A binder for this site on a Bro-N domain-containing protein from a Poribacteria bacterium has a mixed surface to satisfy. A helix, neighbouring strands and a loop place greasy side chains, including an exposed tryptophan, beside charged and polar ones. The chemical problem is to cover the former without depriving the latter of partners.

The target sequence is MQSFMRMQLLDFLSKLNVTLRSHDGEWYAATAPIYNHLGVDKSHANRRMRKYGNLSVNIKNKRFIRLEYIPWHLANLYGHHTLPDETQQRIADLLNHWGIPVPQLQGVFDKRNT

The starting design is an antibody Fv: VH: EVQLVESGGGLVQPGGSLRLSCAASGFTLSTSVMHWVRQAPGKGLEWVAYILLGLGLTYYADSVKGRFTISADTSKNTAYLQMNSLRAEDTAVYYCARNRGEDVNTTLAMGYWGQGTLVTVSS VL: DIQMTQSPSSLSASVGDRVTITCRASQSIYNRLAWYQQKPGKAPKLLIYSASSLQSGVPSRFSGSRSGTDFTLTISSLQPEDFATYYCQQGRLVSPWTFGQGTKVEIK

Computed backbone of the complex, before any changes:
């Protein structure tokens, strides 16, 4: 994860008062405040995250994601037809602010999402 | 038991350089937030810098930005403060400090402190 | 940049008194505030974190509270060992961290 993206991510998380935890020598962030801010359904997003292996852990009944995978996870949620248009736009804006061009995440915003 | 021990303080002329060390034990530096905080004689506390280990993020007070560099050597479990272009107003006891929690993120508070090391910049 | 205005700069009180120390933030910091005690010649000691959470090992006579940008440290019944200087501190990632000016508490 690039230094600029890391700084922007941590600024975002700290403004939302997201809990960070050290776990097995890595930094993790609580997922629920991120999903609540963006309007993402927790059950759906967490299910997709677990599909990609060891991106997250469950600690004391709360889901935590490794910090470096947050942009990747949001990119994989972007364009999914079950997300409201406003949520799609929030994710796109956030990724662009972090330096991840939305079209580069693969033609995910096509007619099926409109 | 978490312990932090500063060293490397001393007398230095204005414009000189000094490197402080903060030797850590009882925890692994690799995922800690380490701070330097200073206190001029008879004055209050002034935050100097932090490093978010594991992610390499550093941040500095405006009063030291460009002159001081915070770093760490995880193989030695030690954090450092390189101080260059020292000024009389840098005279202080320098403390290293660590975030409060290990498993619950309270990186917004400093739960562990060293004993301090005195830096005197003689004008 | 966030300024922390701590008051009073000093106070004198008797054993058993209720003591109140205040910090005001120049803008919203939510609950991102800690309180520290420092005795002469010693490193600071964390008392309160997240505005109102008591650090392990700290006596229950210490408490913290928040009302908007105003934060208060209260010692419900001052003890002789509470003679010290107290500091508030704010901080978050990717931002400067700041301490209040300090409050010296003297026992009469």
């Amino acid at each position: 994860m690039q230094s600029f993206m890391r700084m922007q991510l941590l600024d975002f998380l700290s403004k939302l008062n997201v809990t960070l935890r050290s776990h097995d020598g890595e930094w993790y962030a609580a997922t629920a405040p991120i999903y609540n801010h963006l309007g993402v359904d927790k059950s759906h997003a967490n299910r997709r995250m677990r599909k990609y292996g060891n991106l997250s852990v469950n600690i004391k009944n709360k889901r935590f994601i490794r910090l470096e995978y947050i942009p990747w996870h949001l990119a994989n949620l972007y364009g999914h037809h079950t997300l409201p248009d406003e949520t799609q736009q929030r994710i796109a804006d956030l990724l662009n602010h972090w330096g991840i061009p939305v079209p580069q995440l693969q033609g995910v915003f096509d007619k099926r999402n409109t | 038991e978490v312990q932090l021990v500063e060293s490397g303080g001393g007398l230095v002329q204005p414009g000189g350089s000094l490197r402080l060390s903060c030797a850590a034990s009882g925890f692994t530096l690799s995922t800690s937030v380490m701070h330097w905080v200073r206190q001029a004689p008879g004055k209050g506390l002034e935050w100097v810098a932090y490093i978010l280990l594991g992610l390499g993020l550093t941040y500095y007070a405006d009063s030291v930005k460009g002159r001081f560099t915070i770093s760490a050597d995880t193989s030695k479990n030690t954090a450092y403060l390189q101080m260059n272009s020292l000024r009389a107003e840098d005279t202080a006891v320098y403390y290293c400090a660590r975030n409060r929690g290990e498993d619950v993120n309270t990186t917004l508070a400093m739960g562990y402190w060293g004993q301090g090391t005195l830096v005197t910049v003689s004008s | 940049d966030i300024q922390m205005t701590q008051s009073p700069s000093s106070l004198s009180a008797s054993v058993g008194d209720r003591v109140t120390i205040t910090c005001r933030a120049s803008q919203s910091i939510y609950n991102r505030l800690a309180w520290y005690q420092q005795k002469p010649g010693k490193a600071p000691k964390l008392l309160i974190y997240s505005a109102s959470s008591l650090q392990s090992g700290v006596p229950s006579r210490f408490s913290g509270s928040r009302s908007g940008t105003d934060f208060t440290l209260t010692i419900s019944s001052l003890q002789p060992e509470d003679f010290a200087t107290y500091y508030c501190q704010q901080g978050r990632l990717v931002s400067p961290w700041t301490f209040g000016q300090g409050t010296k508490v003297e026992i009469k």

All structures and binding outcomes here are computed, not measured. Numbering runs sequentially along each chain, with no antibody scheme. Binder residues carry VH or VL, and all others belong to the target. Each mutant is built on the best design so far and compared with it.

Does VH L57W together with VL V94I favour or disfavour binding?

Prediction: It strongly disfavours binding. In the starting design, VH Leu57 and VL Val94 both rest on Met7 and Leu10 of the target helix, and the valine also touches Asp11. The mutant yields no reliable bound structure. Enlarging both side chains may overcrowd this shared patch, though neither can be blamed individually.

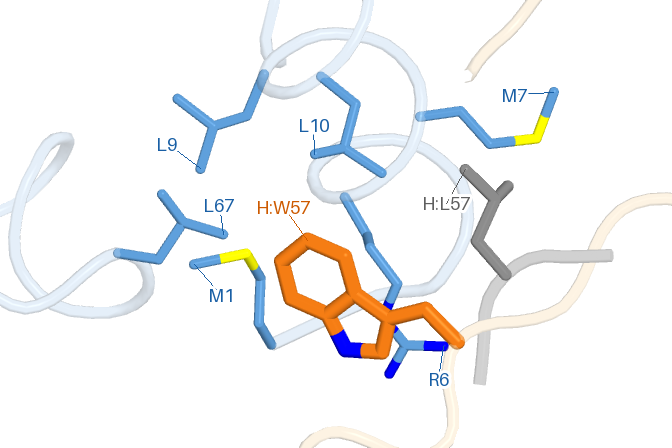
VH L57W near Met7 and Leu10, with the old side chain gray, the new one orange and target residues blue. Only one of the repeated predictions is pictured each time, with dashes for its possible hydrogen bonds; the description keeps to bonds found in a majority of the models.

Is VL Y30T likely to strengthen binding?

Prediction: No, it is probably neutral. VL Tyr30 lies against Asn17 in the target loop, which the shorter threonine only grazes. Elsewhere, VH Asn105 leaves Thr19, meets Ser14 and hydrogen bonds to the Val18 backbone. Either the ring contributes little or such shifts compensate. The starting design stays.

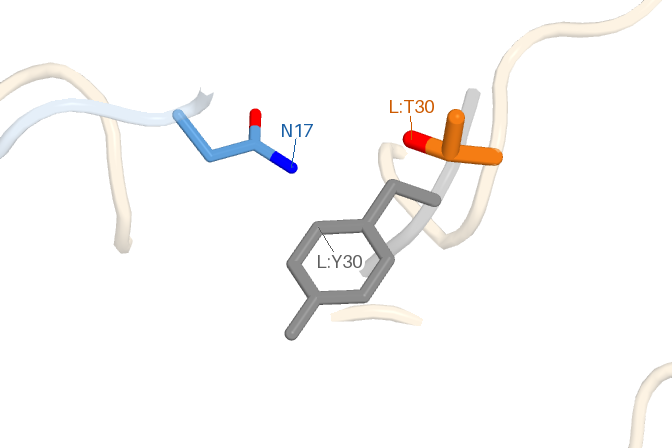
VL Y30T beside Asn17.

What is the expected binding outcome of VL L93T?

Prediction: Probably much diminished binding. VL Leu93, in CDR-L3, touches Leu10 while its backbone hydrogen bonds to Ser14. With threonine, no dependable complex emerges. A shorter, polar, beta-branched residue may cover the helix poorly or distort the loop.

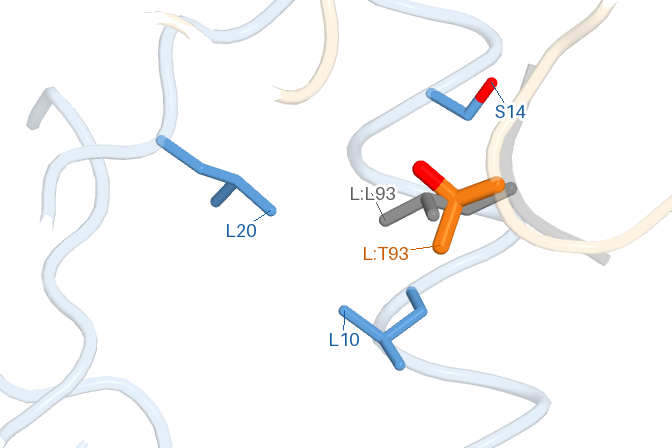
VL L93T with Leu10, Ser14 and Leu20.

Does combining VH V33I with VH L55D help or hinder binding?

Prediction: It does neither. VH Val33 touches Trp27, whereas isoleucine finds no consistent partner. VH Leu55 contacts Arg6 and Trp27, and aspartate gives up the tryptophan and a backbone hydrogen bond to Arg6 while forming a salt bridge with that arginine. The charge pair plausibly offsets the losses. Neither substitution is kept.

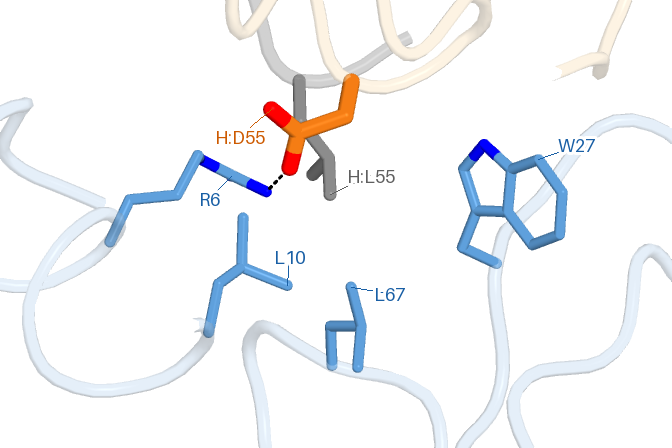
VH L55D among Arg6, Leu10, Trp27 and Leu67.

Is VL R92Y likely to tighten binding?

Prediction: No, it probably weakens it greatly. VL Arg92 forms a salt bridge with Asp11, hydrogen bonds to Ser14 and lies along Ser14 and Lys15. Tyrosine would remove the like-charge pairing with Lys15, but it also forfeits the salt bridge, and the mutant cannot be placed on the target with confidence. The arginine's attractions appear to outweigh its repulsion.

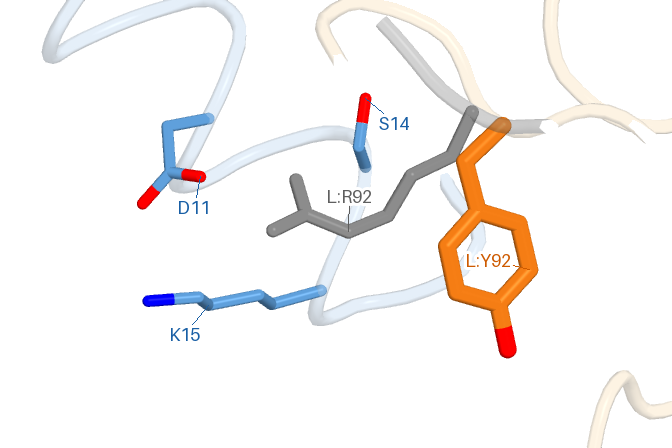
VL R92Y beside Asp11, Ser14 and Lys15.

What should we expect from VH T107V with VL V94K?

Prediction: Probably far weaker binding. VH Thr107 has no lasting contact with the target, while VL Val94 sits against Met7, Leu10 and Asp11. No trustworthy complex results. Lysine might seem a match for Asp11, but it would also bring charge onto a greasy patch. That is a plausible cause, although the VH substitution could contribute.

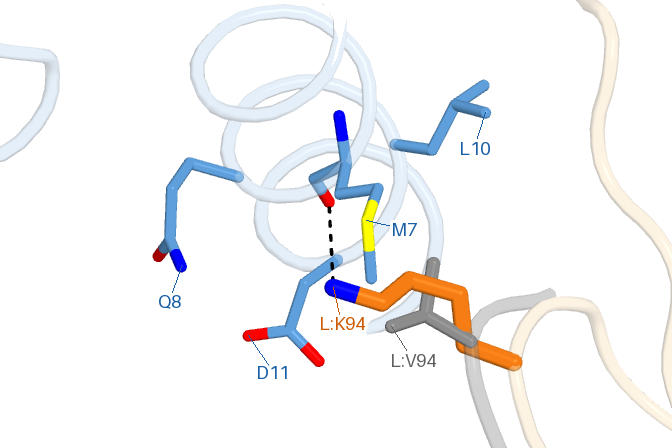
VL V94K near Met7, Leu10 and Asp11.

Does the pair VH T31D and VH S32H favour or disfavour binding?

Prediction: It favours binding. In CDR-H1, VH Thr31 hydrogen bonds to Ser22 and touches Gly25, Glu26 and Trp27. Aspartate keeps the hydrogen bond and settles against Ser22 alone. VH Ser32 only brushes Trp27, and histidine makes no regular contact.

The neighbours adjust too. The backbone hydrogen bond to Trp27 passes from VH Leu53 to VH Gly54, and VH Thr106 reaches Val18, while VH Leu52 leaves Leu10 and VH Asn105 leaves Thr19. The gain may reflect a reseating of the loops, and it belongs to the pair. Both substitutions are carried forward in the new best design so far.

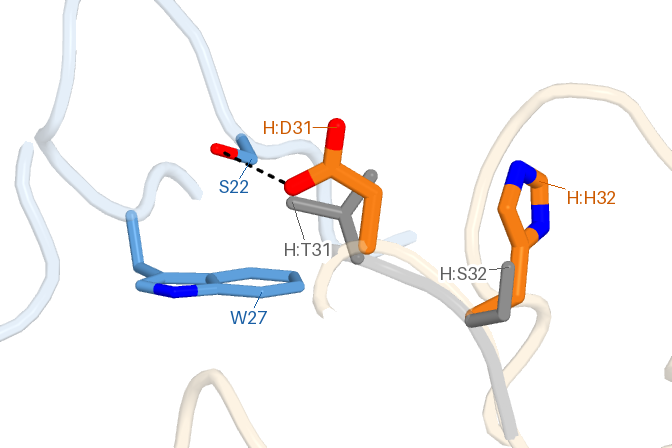
VH T31D and S32H near Ser22 and Trp27, with the old binder laid onto the new pose.

Is VH L52F with VL R92Y likely to strengthen binding?

Prediction: No, it probably weakens it greatly. Phenylalanine at VH 52 touches Trp27, just as leucine does. VL Tyr92 stays against Ser14 and Lys15, but offers Asp11 only a hydrogen bond in place of the salt bridge. The side-chain and backbone hydrogen bonds from VL 92 and 93 to Ser14 disappear, as does the packing of VH Val104 on Leu20. Given its showing alone, R92Y could account for the drop, leaving the effect of L52F unknown.

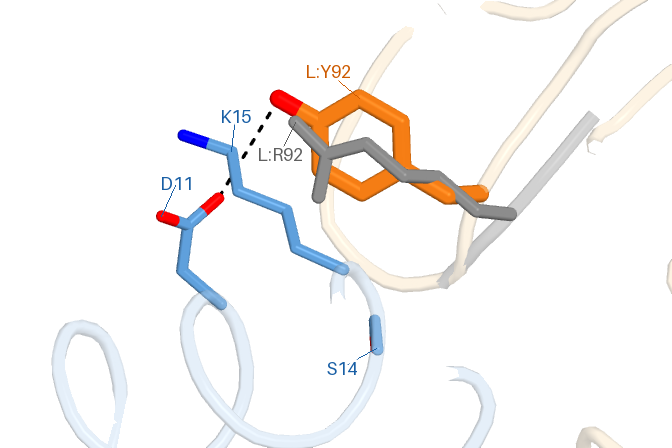
VL R92Y with Asp11, Ser14 and Lys15.

What is the expected effect of VH V104F on binding?

Prediction: Probably diminished binding. VH Val104, in CDR-H3, pairs backbone to backbone with Leu20 on a target strand and nestles against Leu20 and Trp27. Phenylalanine retains all of this, while VH Thr106 loses Val18 and VH Thr107 gains a hydrogen bond to Asn17. These contacts do not clearly explain the decline, though the ring may nudge the loop.

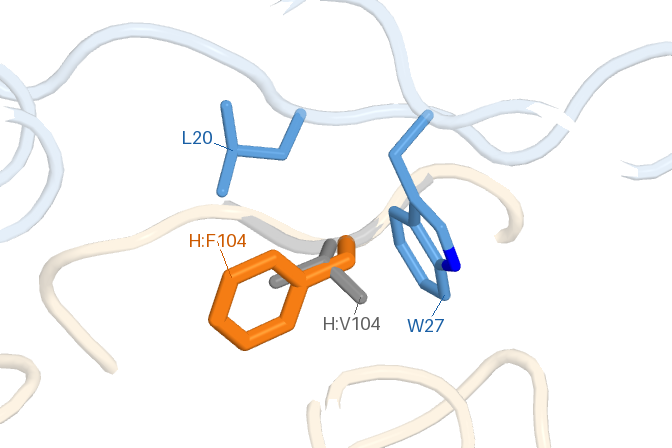
VH V104F against Leu20 and Trp27.

Does VH L55W favour or disfavour binding?

Prediction: It strongly disfavours binding. In the best design so far, VH Leu55 in CDR-H2 leans on Trp27 and makes a backbone hydrogen bond to Arg6. Tryptophan keeps that bond and spreads over Met1, Arg6, Leu10, Leu67 and Glu68, but loses Trp27. The indole may be too large to sit where leucine does, so its wider reach need not mean a better fit.

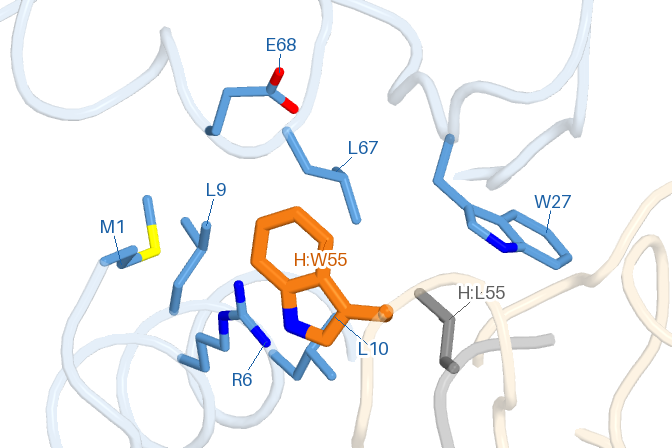
VH L55W among Met1, Arg6, Leu10, Trp27, Leu67 and Glu68.

Is VH L55F likely to improve binding?

Prediction: No, it probably weakens it greatly. Phenylalanine keeps Trp27 and packs against Arg6, Leu10, Leu20 and Leu67, but the backbone bond to Arg6 goes. VH Leu57 and VL Val94 also lose Leu10, as if the ring displaces them. With both aromatics faring badly and aspartate tolerated in a double mutant, size seems to matter more here than greasiness.

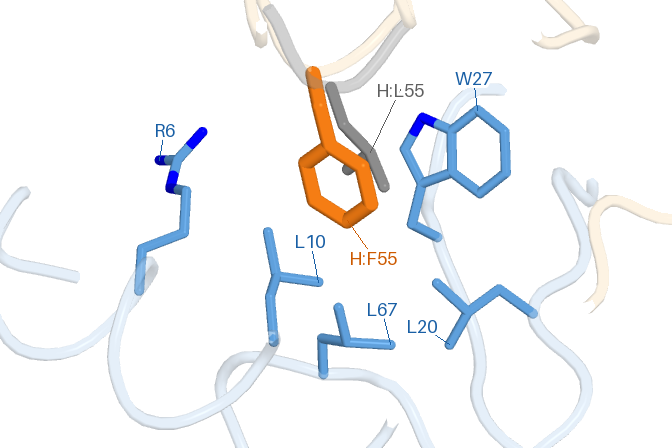
VH L55F among Arg6, Leu10, Leu20, Trp27 and Leu67.

What binding outcome is expected for VH D103L?

Prediction: Probably diminished binding. VH Asp103 lies against Thr19 and Arg21 and forms a salt bridge with the latter. Leucine merely skims Leu20, Arg21 and Ser22. Next door, VH Val104 shifts to Thr19, losing its backbone pairing with Leu20 and its packing on Leu20 and Trp27. The aspartate may therefore help hold CDR-H3 in register with the strand.

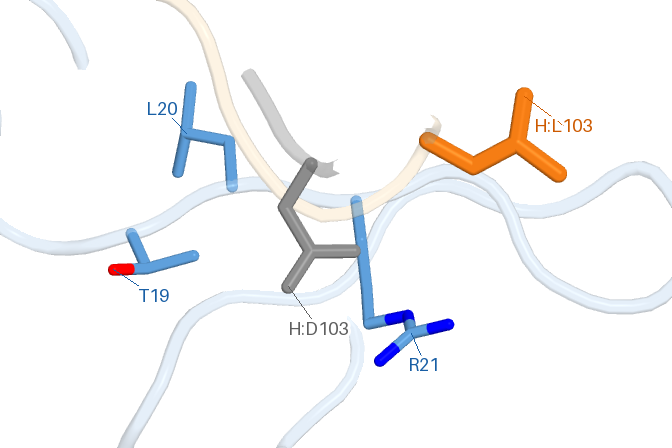
VH D103L beside Thr19, Leu20 and Arg21.

Does VH L29I help or hinder binding?

Prediction: It helps. Neither leucine nor isoleucine at this CDR-H1 position holds a contact with the target, and elsewhere VH Thr106 lets go of Val18. The contacts do not explain the gain, which might come from a subtle change in loop shape. The substitution joins the best design so far.

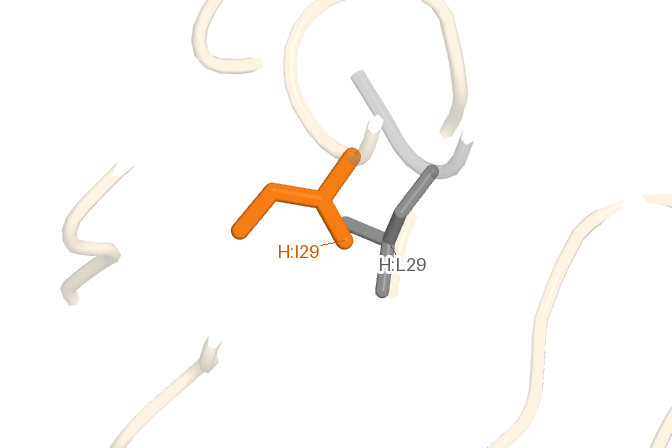
VH L29I, with no target residue close enough to draw.

Is VL Y30K with VL R92Y likely to strengthen binding?

Prediction: No, it probably weakens it greatly. Lysine at VL 30 gives up the tyrosine's contact with Asn17 and only grazes Lys15, a like charge. VL Tyr92 rests on Ser14 and Lys15 without the arginine's bonds to Asp11 and Ser14. VH Asp103 picks up a salt bridge with Arg21, but VH Leu55 loses Leu20 and VH Asn105 loses a hydrogen bond to the Leu13 backbone. Removing the arginine is again a likely cause, with the lysine's share unresolved.

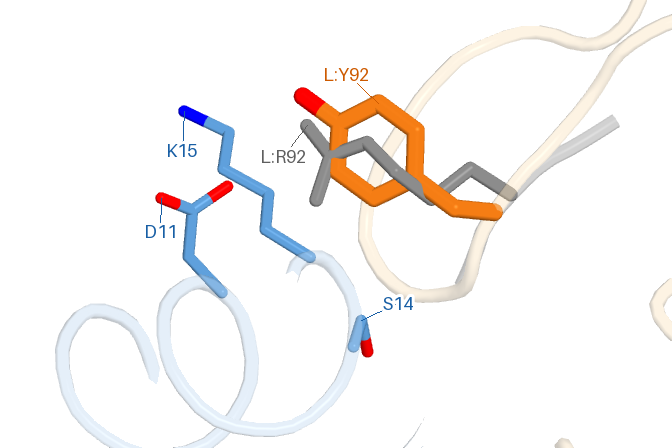
VL R92Y alongside Asp11, Ser14 and Lys15.

The best design overall carries VH L29I, T31D and S32H, all in CDR-H1. It is predicted to bind far better than the start, with moderate confidence in the modelled interface.

Its sequence is VH: EVQLVESGGGLVQPGGSLRLSCAASGFTISDHVMHWVRQAPGKGLEWVAYILLGLGLTYYADSVKGRFTISADTSKNTAYLQMNSLRAEDTAVYYCARNRGEDVNTTLAMGYWGQGTLVTVSS VL: DIQMTQSPSSLSASVGDRVTITCRASQSIYNRLAWYQQKPGKAPKLLIYSASSLQSGVPSRFSGSRSGTDFTLTISSLQPEDFATYYCQQGRLVSPWTFGQGTKVEIK

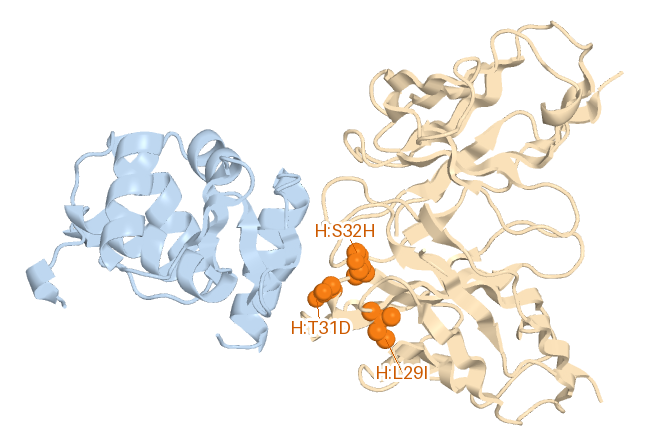
The final complex, with the target pale blue, the binder pale orange and side chains that differ from the start as orange spheres.

For this target, the predictions favour modest aliphatic side chains over the greasy surface: VH Leu57 and VL Val94 on Met7 and Leu10, VH Leu52 and Leu55 around Trp27, and VH Val104 along Leu20. They favour polar partners around it, most clearly VL Arg92 for Asp11 and Ser14, with VL Leu93 retained beside it and VH Asp103 near Thr19 and Arg21. VH Asn105 and VL Arg32 supply further hydrogen bonds around the target loop. CDR-H1 does best with VH Ile29 and the VH Asp31 and His32 pair, while VL 30 tolerates threonine.

The predictions argue against aromatic rings at VH 55 and 104, tyrosine at VL 92, threonine at VL 93 and leucine at VH 103. Extra bulk or charge at VH 57 and VL 94 also looks risky, though that evidence comes only from double mutants.